The target was a transcriptional repressor from Cyanobacteriota, or possibly one domain of it. Its binding site spanned helices and neighbouring loops, with a hydrophobic patch among many charged side chains.

Target sequence: MRLSRQRRMVLELLWDVKDHLSARDIFEKLNARGRNIGHTSVYQNLEALQSAGVIECLDRANGRLYGYRSDPHSHLTCLKTGAIQDLDVELPVELLRQIEEHTGFSIETYTLHLSGRPR

Starting minibinder, 91 residues: QNYKINIRDEEDGIIMDLQYKDREGGIISALIIVDGNNYIRLKVDAKKKGKKIEIDKQLKKVKLNKKNKKKIKKIMKKYLLIVLKFIKKLL

The predicted pose of the binder on its target:
């Protein structure tokens, strides 16, 4: 299988799962689907996709996680499991205005990085 | 309120992804590729205010080669823009 085709399969997997996966998770899931892709090829394809800005890579204490979205967005980390989920939460406009007044900057983008434990 | 399209041109494939975010927290993410069965395949993940839309469809069978790559890219981009416009109305 050509490296470029393997790259598209990695990308499709991330979009199918819509979760944050390690390179090992991706390798295991692709081979469970009969794709027969080697470890090195998975890493090479993830590097290529990340460098092209097509996926995200999140550095964690226990390794790197890869997500299907390439846009800036917010995340919640579970401190119990290390799992990461996307957040669709917006700050109140008043809080952003307050920050702009304090900093003298016009805020164009922001992301939230929250960590917590299940209740 | 603008969108961004990333295009990756490969010898035997084309990858396009589209990211759109509106001022109210609506998000549209789309991927269009030539899949392993030589189809143009479209995936969409869109969210706004608790509403969620997911699409995964094989659209058109193609045999990608050097002669038709530019034409296929044009078709793929057209699909993305049509889908963006349609999903924006649903959200």
């Amino acid at each position: 299988m050509r490296l470029s085709r393997q790259r598209r399969m990695v990308l499709e997997l991330l979009w199918d799962v819509k979760d944050h996966l390690s390179a090992r998770d991706i390798f295991e899931k692709l081979n469970a689907r009969g794709r027969n892709i080697g470890h090195t090829s998975v890493y090479q394809n993830l590097e290529a996709l990340q460098s092209a800005g097509v996926i995200e890579c999140l550095d964690r204490a226990n390794g790197r996680l890869y997500g299907y979205r390439s846009d800036p967005h917010s995340h919640l980390t579970c401190l119990k499991t290390g799992a990461i989920q996307d957040l669709d939460v917006e700050l109140p406009v008043e809080l952003l205005r307050q920050i702009e007044e304090h900093t003298g900057f016009s805020i164009e983008t922001y992301t939230l990085h929250l960590s917590g434990r299940p209740r | 309120q603008n969108y961004k399209i990333n295009i990756r041109d490969e010898e035997d494939g084309i990858i396009m992804d589209l990211q759109y975010k509106d001022r109210e927290g609506g998000i549209i993410s789309a991927l269009i590729i030539v899949d392993g069965n030589n189809y143009i395949r479209l995936k969409v993940d869109a969210k706004k205010k608790g509403k969620k839309i997911e699409i995964d469809k094989q659209l058109k069978k193609v045999k990608l080669n050097k002669k038709n790559k530019k034409k296929i890219k044009k078709i793929m981009k057209k699909y993305l823009l049509i889908v963006l416009k349609f999903i924006k109305k649903l959200l």

The binder laid its strands across target L11 and W15, while an acidic stretch met target R2, R7 and R8. All structures and binding outcomes here were computed, and none was measured. Each mutant was compared with the parent sequence, meaning the best design up to that point.

## Mutant 1: positions 19 and 35

With Q19->R + D35->R, the binder was predicted to hold the target far less firmly. Binder Q19 had rested against target D71, and binder D35 had sat near the like-charged target E12. Arginine looked complementary to both acids, but the mutant could not be placed reliably, and neither swap could be blamed alone.

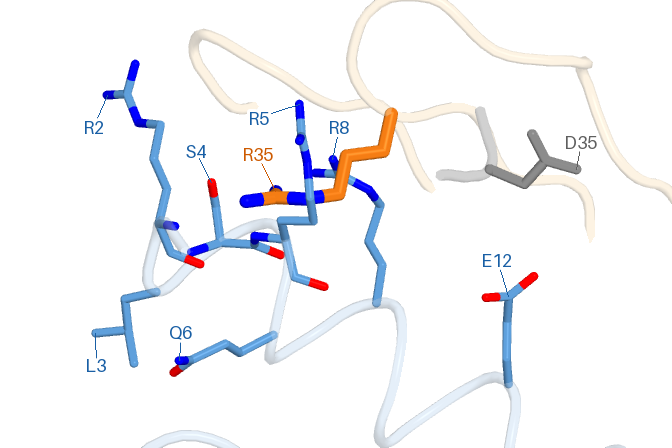
D35->R on the parent's pose, with the old side chain gray, the new one orange, and target residues including R5, R8 and E12 blue. Here and below, any dashes link polar atoms that lie close in one sampled model; some don't hold up in repeat predictions, and the text doesn't count them.

## Mutant 2: position 31

The L31->F swap hurt predicted binding. Binder L31, on strand 3, had nestled against target L11 and W15. Phenylalanine kept the hydrophobic character, so its bulk or shape may have been the problem, though no dependable structure emerged to show it.

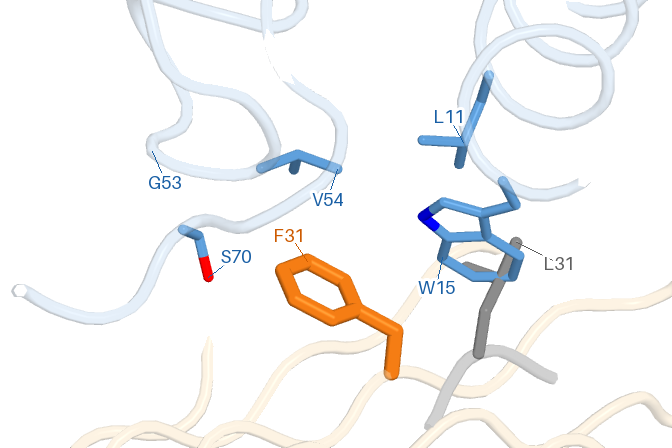
L31->F beside target L11, W15 and V54.

## Mutant 3: position 47

After K47->D, the complex was expected to form far less readily. Binder K47, on strand 4, had lain near target R69, so an acid might have turned repulsion into attraction. That contact did not explain the loss, and the mutant's binding geometry was uncertain.

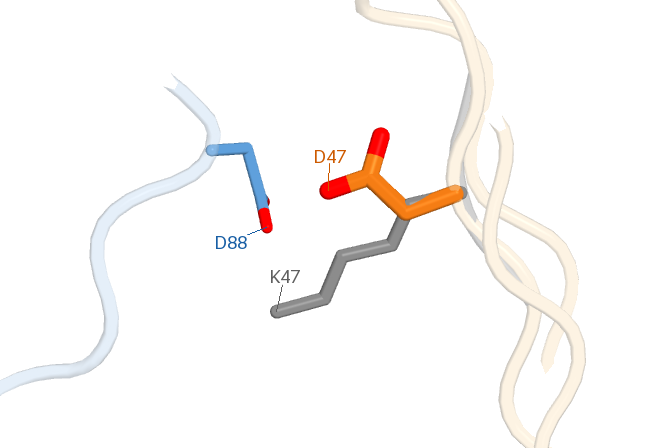
K47->D on the parent's pose, with target D88.

## Mutant 4: position 12

The D12->Q mutant was predicted to bind less avidly than the parent sequence. From a loop, binder D12 had formed salt bridges with target R2 and R8, a hydrogen bond to target S4, and a backbone hydrogen bond to target R8. Neutral glutamine kept only the packing against target R2, suggesting that the negative charge anchored this loop. Binder E10 also lost its bridge to target R7.

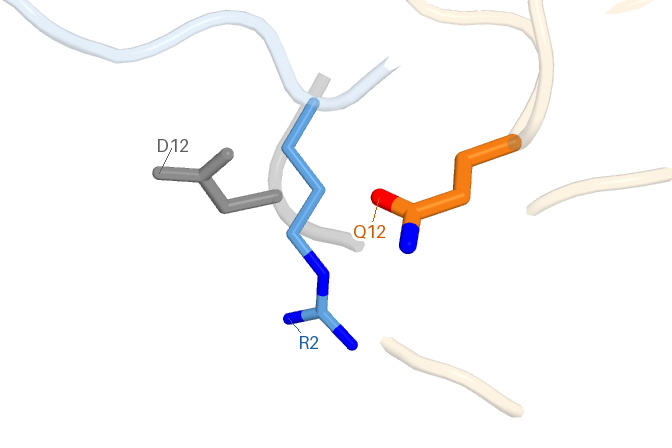
D12->Q near target R2, with the old binder laid onto the new pose.

## Mutant 5: positions 12 and 31

Relative to the parent sequence, D12->L + L31->I made a far poorer predicted binder. One swap removed the acid facing target R2 and R8, and the other changed the branching of the side chain against target L11 and W15. No reliable complex emerged, and their effects could not be separated.

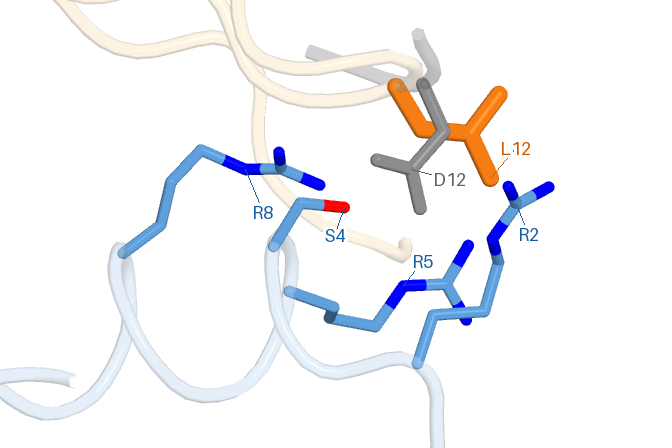
D12->L on the parent's pose, among target R2, S4, R5 and R8.

## Mutant 6: position 45

With D45->E, the modelled binder held the target less firmly. Both acids, on strand 4, packed against target K18 and Y68 and hydrogen-bonded to Y68. Elsewhere, binder E11 lost its packing against target R2, and binder D12 its backbone hydrogen bond to target R8. Accommodating the extra methylene may have shifted the binder.

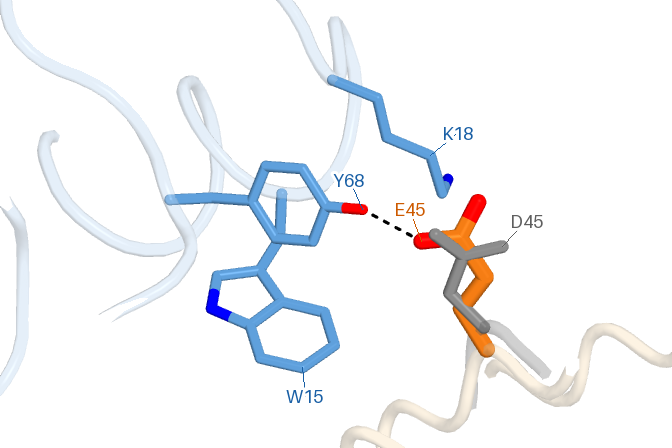
D45->E beside target W15, K18 and Y68.

## Mutant 7: positions 35 and 43

The D35->N + K43->N pair hurt computed binding. Neutralizing binder D35 removed a like charge near target E12, but binder K43 had lain across target E12 and W15 and formed a salt bridge with target D16. Short, neutral asparagine could not supply that bridge, a plausible cost, although the swaps were not isolated and the pose was uncertain.

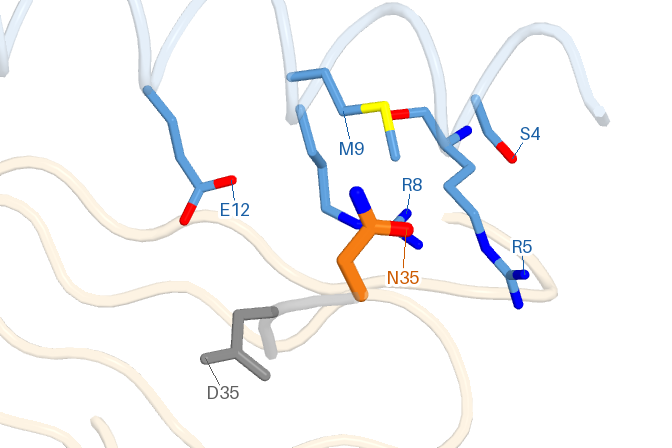
D35->N on the parent's pose, near target R5, R8 and E12.

## Mutant 8: position 35

With D35->L, the complex was expected to form less readily. Removing the apparent repulsion from target E12 left no trustworthy pose. The binder's aspartate may have suited the wider, arginine-rich surroundings, but its direct contacts did not explain the result.

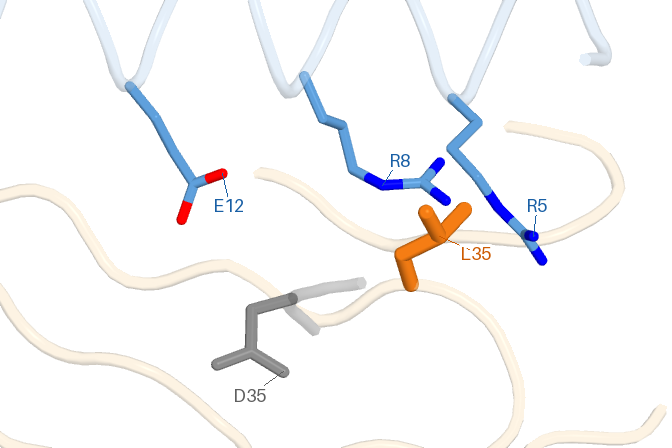
D35->L on the parent's pose, with target R5, R8 and E12.

## Mutant 9: positions 10 and 30

The E10->L + A30->Q mutant was predicted to bind far less avidly than the parent sequence. Leucine could not replace the salt bridge from binder E10 to target R7, and glutamine added polar bulk where binder A30 had only grazed target W15. Either could have contributed, and the complex was not modelled with confidence.

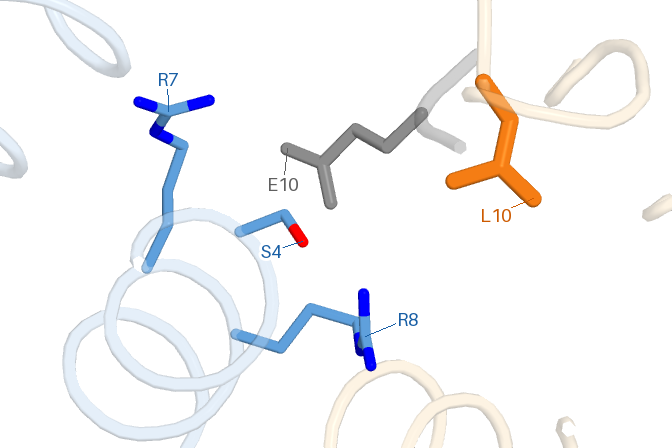
E10->L on the parent's pose, near target S4, R7 and R8.

## Mutant 10: position 31

Compared with the parent sequence, L31->W gave a far poorer predicted binder. No convincing arrangement was found. The large indole probably fitted badly where leucine had met target L11 and W15.

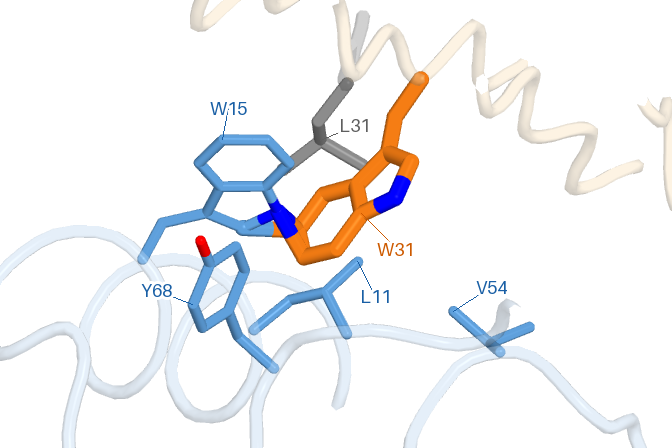
L31->W among target L11, W15, V54 and Y68.

## Mutant 11: position 27

With I27->R, the binder was predicted to hold the target far more firmly. Binder I27, on strand 3, had packed against target R69. Arginine kept that packing and added a salt bridge to target D88, which apparently outweighed having two positive charges close together. Binder N6 also gained a hydrogen bond to the backbone of target G53, while binder E11 lost its packing against target R2. This mutant became the parent sequence.

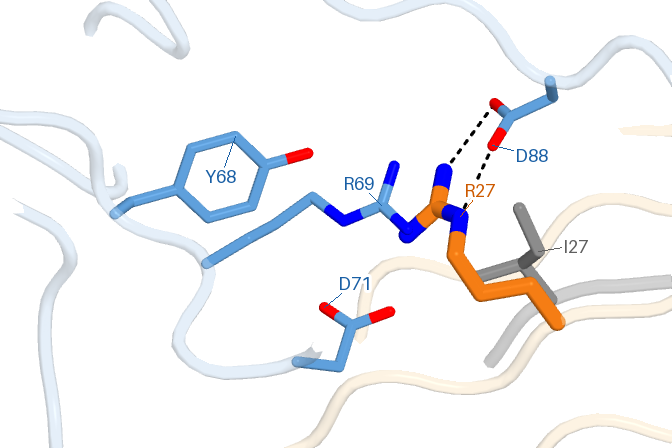
I27->R with target Y68, R69, D71 and D88.

## Mutant 12: positions 41 and 45

The R41->H + D45->F pair was roughly neutral for predicted binding. Binder position 41 only brushed target E12 with either residue. Binder F45 still leaned on target K18 but gave up the contacts with target Y68. A new hydrogen bond from binder R27 to target Y68 and a salt bridge from binder E54 to target K18 may have compensated. Neither swap was kept.

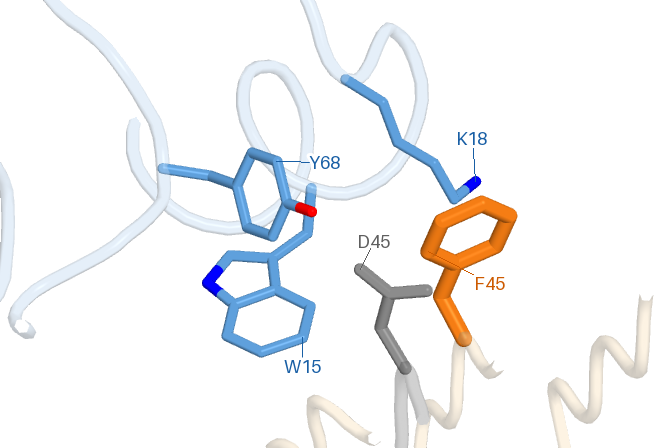
D45->F beside target W15, K18 and Y68.

## Mutant 13: position 31

When the R27 parent sequence underwent L31->F, its complex was expected to form far less readily. The ring still touched target L11 and W15, but binder I33 lost contact with target E12. The larger residue may have disturbed the fit further along its strand.

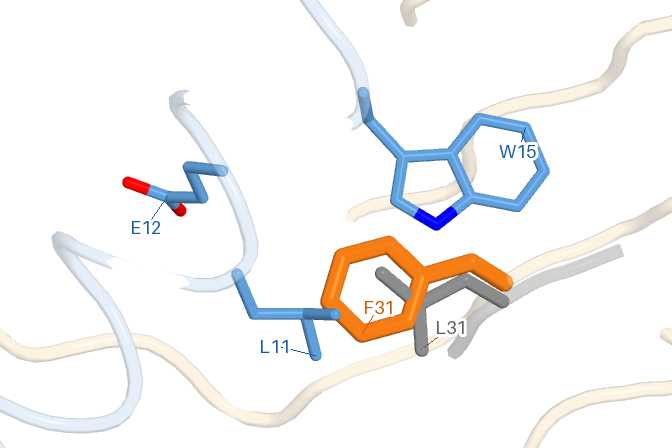
L31->F with target L11, E12 and W15.

## Mutant 14: positions 25 and 31

The G25->S + L31->F mutant was computed to bind far less avidly than the parent sequence. Binder G25 had skimmed target E90, and serine made no lasting contact. Binder F31 met target E12 as well as L11 and W15, while binder K43 lost its packing against that glutamate. L31->F alone had already caused a large loss, so the serine's effect was unclear.

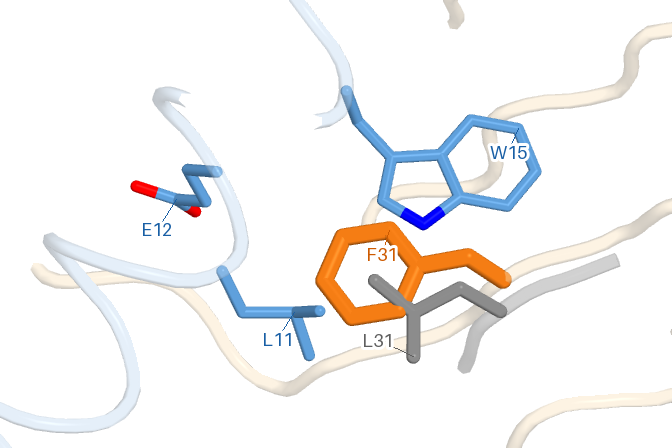
L31->F in the double mutant, beside target L11, E12 and W15.

## Mutant 15: position 21

Relative to the parent sequence, K21->F made a far poorer predicted binder. Binder K21, on strand 2, had sat near the like-charged target R69, whereas phenylalanine made only glancing contact with target P72 and T109. This polar edge may have favored lysine, though these contacts did not explain so large a loss.

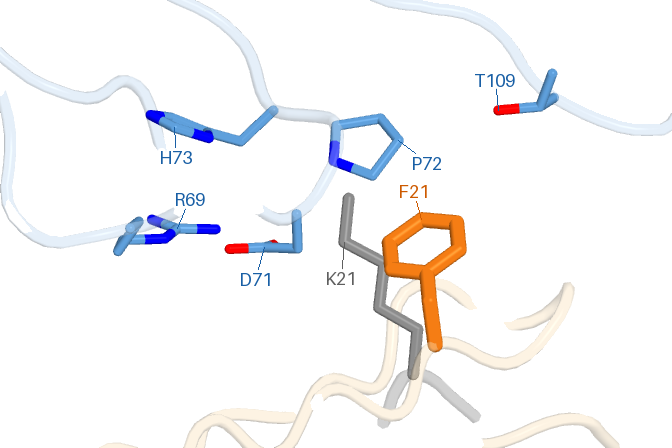
K21->F near target R69, D71, P72 and T109.

## Mutant 16: position 31

With L31->R, the modelled binder held the target far less firmly. It had no reliable placement, plausibly because burying a charge against target L11 and W15 was costly.

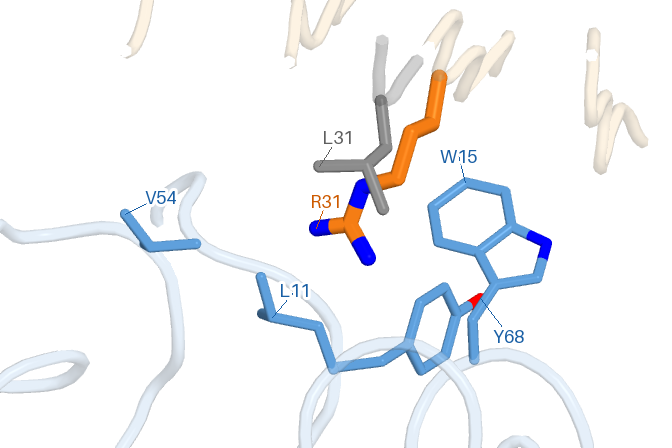
L31->R among target L11, W15, V54 and Y68.

## Mutant 17: position 31

The L31->T swap greatly hurt predicted binding. The pose was again uncertain. Shorter and more polar than leucine, threonine probably covered target L11 and W15 poorly, so avoiding bulk was not enough.

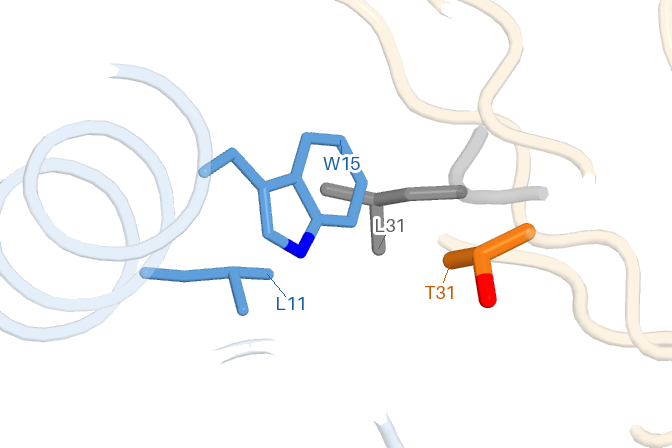
L31->T beside target L11 and W15.

## Mutant 18: positions 17 and 36

After D17->V + G36->D, the complex was expected to form more readily. On strand 2, binder V17 traded the aspartate's hydrogen bond to target S70 for hydrophobic contact with target V54. In a loop, binder D36 packed against target R5 and formed a salt bridge with it, where glycine had hardly reached. Binder E10 also gained a bridge to target R8, and binder R8 packed against target R7. Both swaps looked chemically suitable, but neither was tested alone. They were kept together.

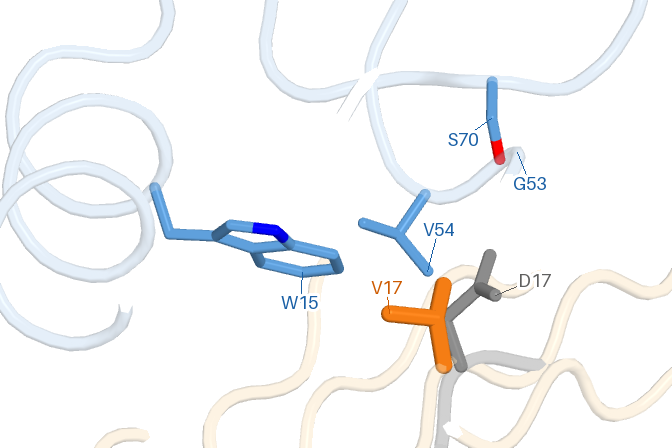
D17->V with target W15, G53, V54 and S70.

## What the predictions favored

The best design was mutant 18, carrying D17->V + I27->R + G36->D, and it was predicted to bind far better than the start.

Final sequence: QNYKINIRDEEDGIIMVLQYKDREGGRISALIIVDDNNYIRLKVDAKKKGKKIEIDKQLKKVKLNKKNKKKIKKIMKKYLLIVLKFIKKLL

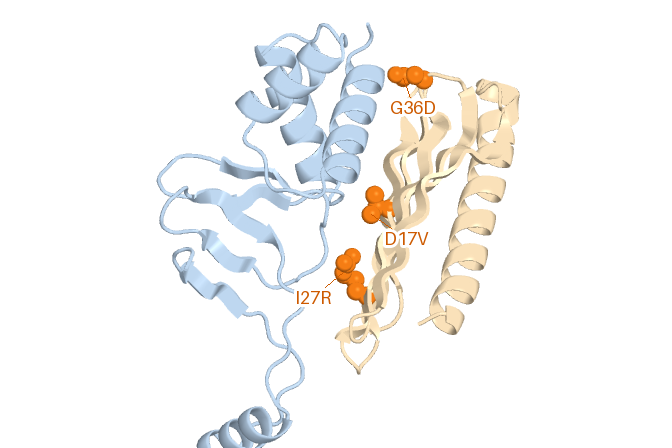
The final complex, with the target pale blue, the binder pale orange, and side chains that differ from the start as orange spheres.

At the centre, the predictions favored leucine at binder position 31 against target L11 and W15, with binder S29, I33 and K43 packing nearby. Facing the target's N-terminal arginines, they favored acids: binder D12 most directly, and E10 and D36 on the evidence of paired swaps. A small hydrophobic residue at binder position 17, against target V54, was favored in combination with D36.

Near target D71 and D88, they favored long, positive side chains at binder positions 21, 27 and 47, despite the nearby target R69. Partners shifted between models: in the final one, binder K21 bridged to target D71, and binder K47 took over the bridge to target D88 from binder R27, which still packed against target R69.

The predictions argued against aromatic, charged or small polar residues at binder position 31, against neutralizing binder D12 or lengthening D45 to glutamate, and against replacing binder K21, D35 or K47 merely because a like charge sat nearby.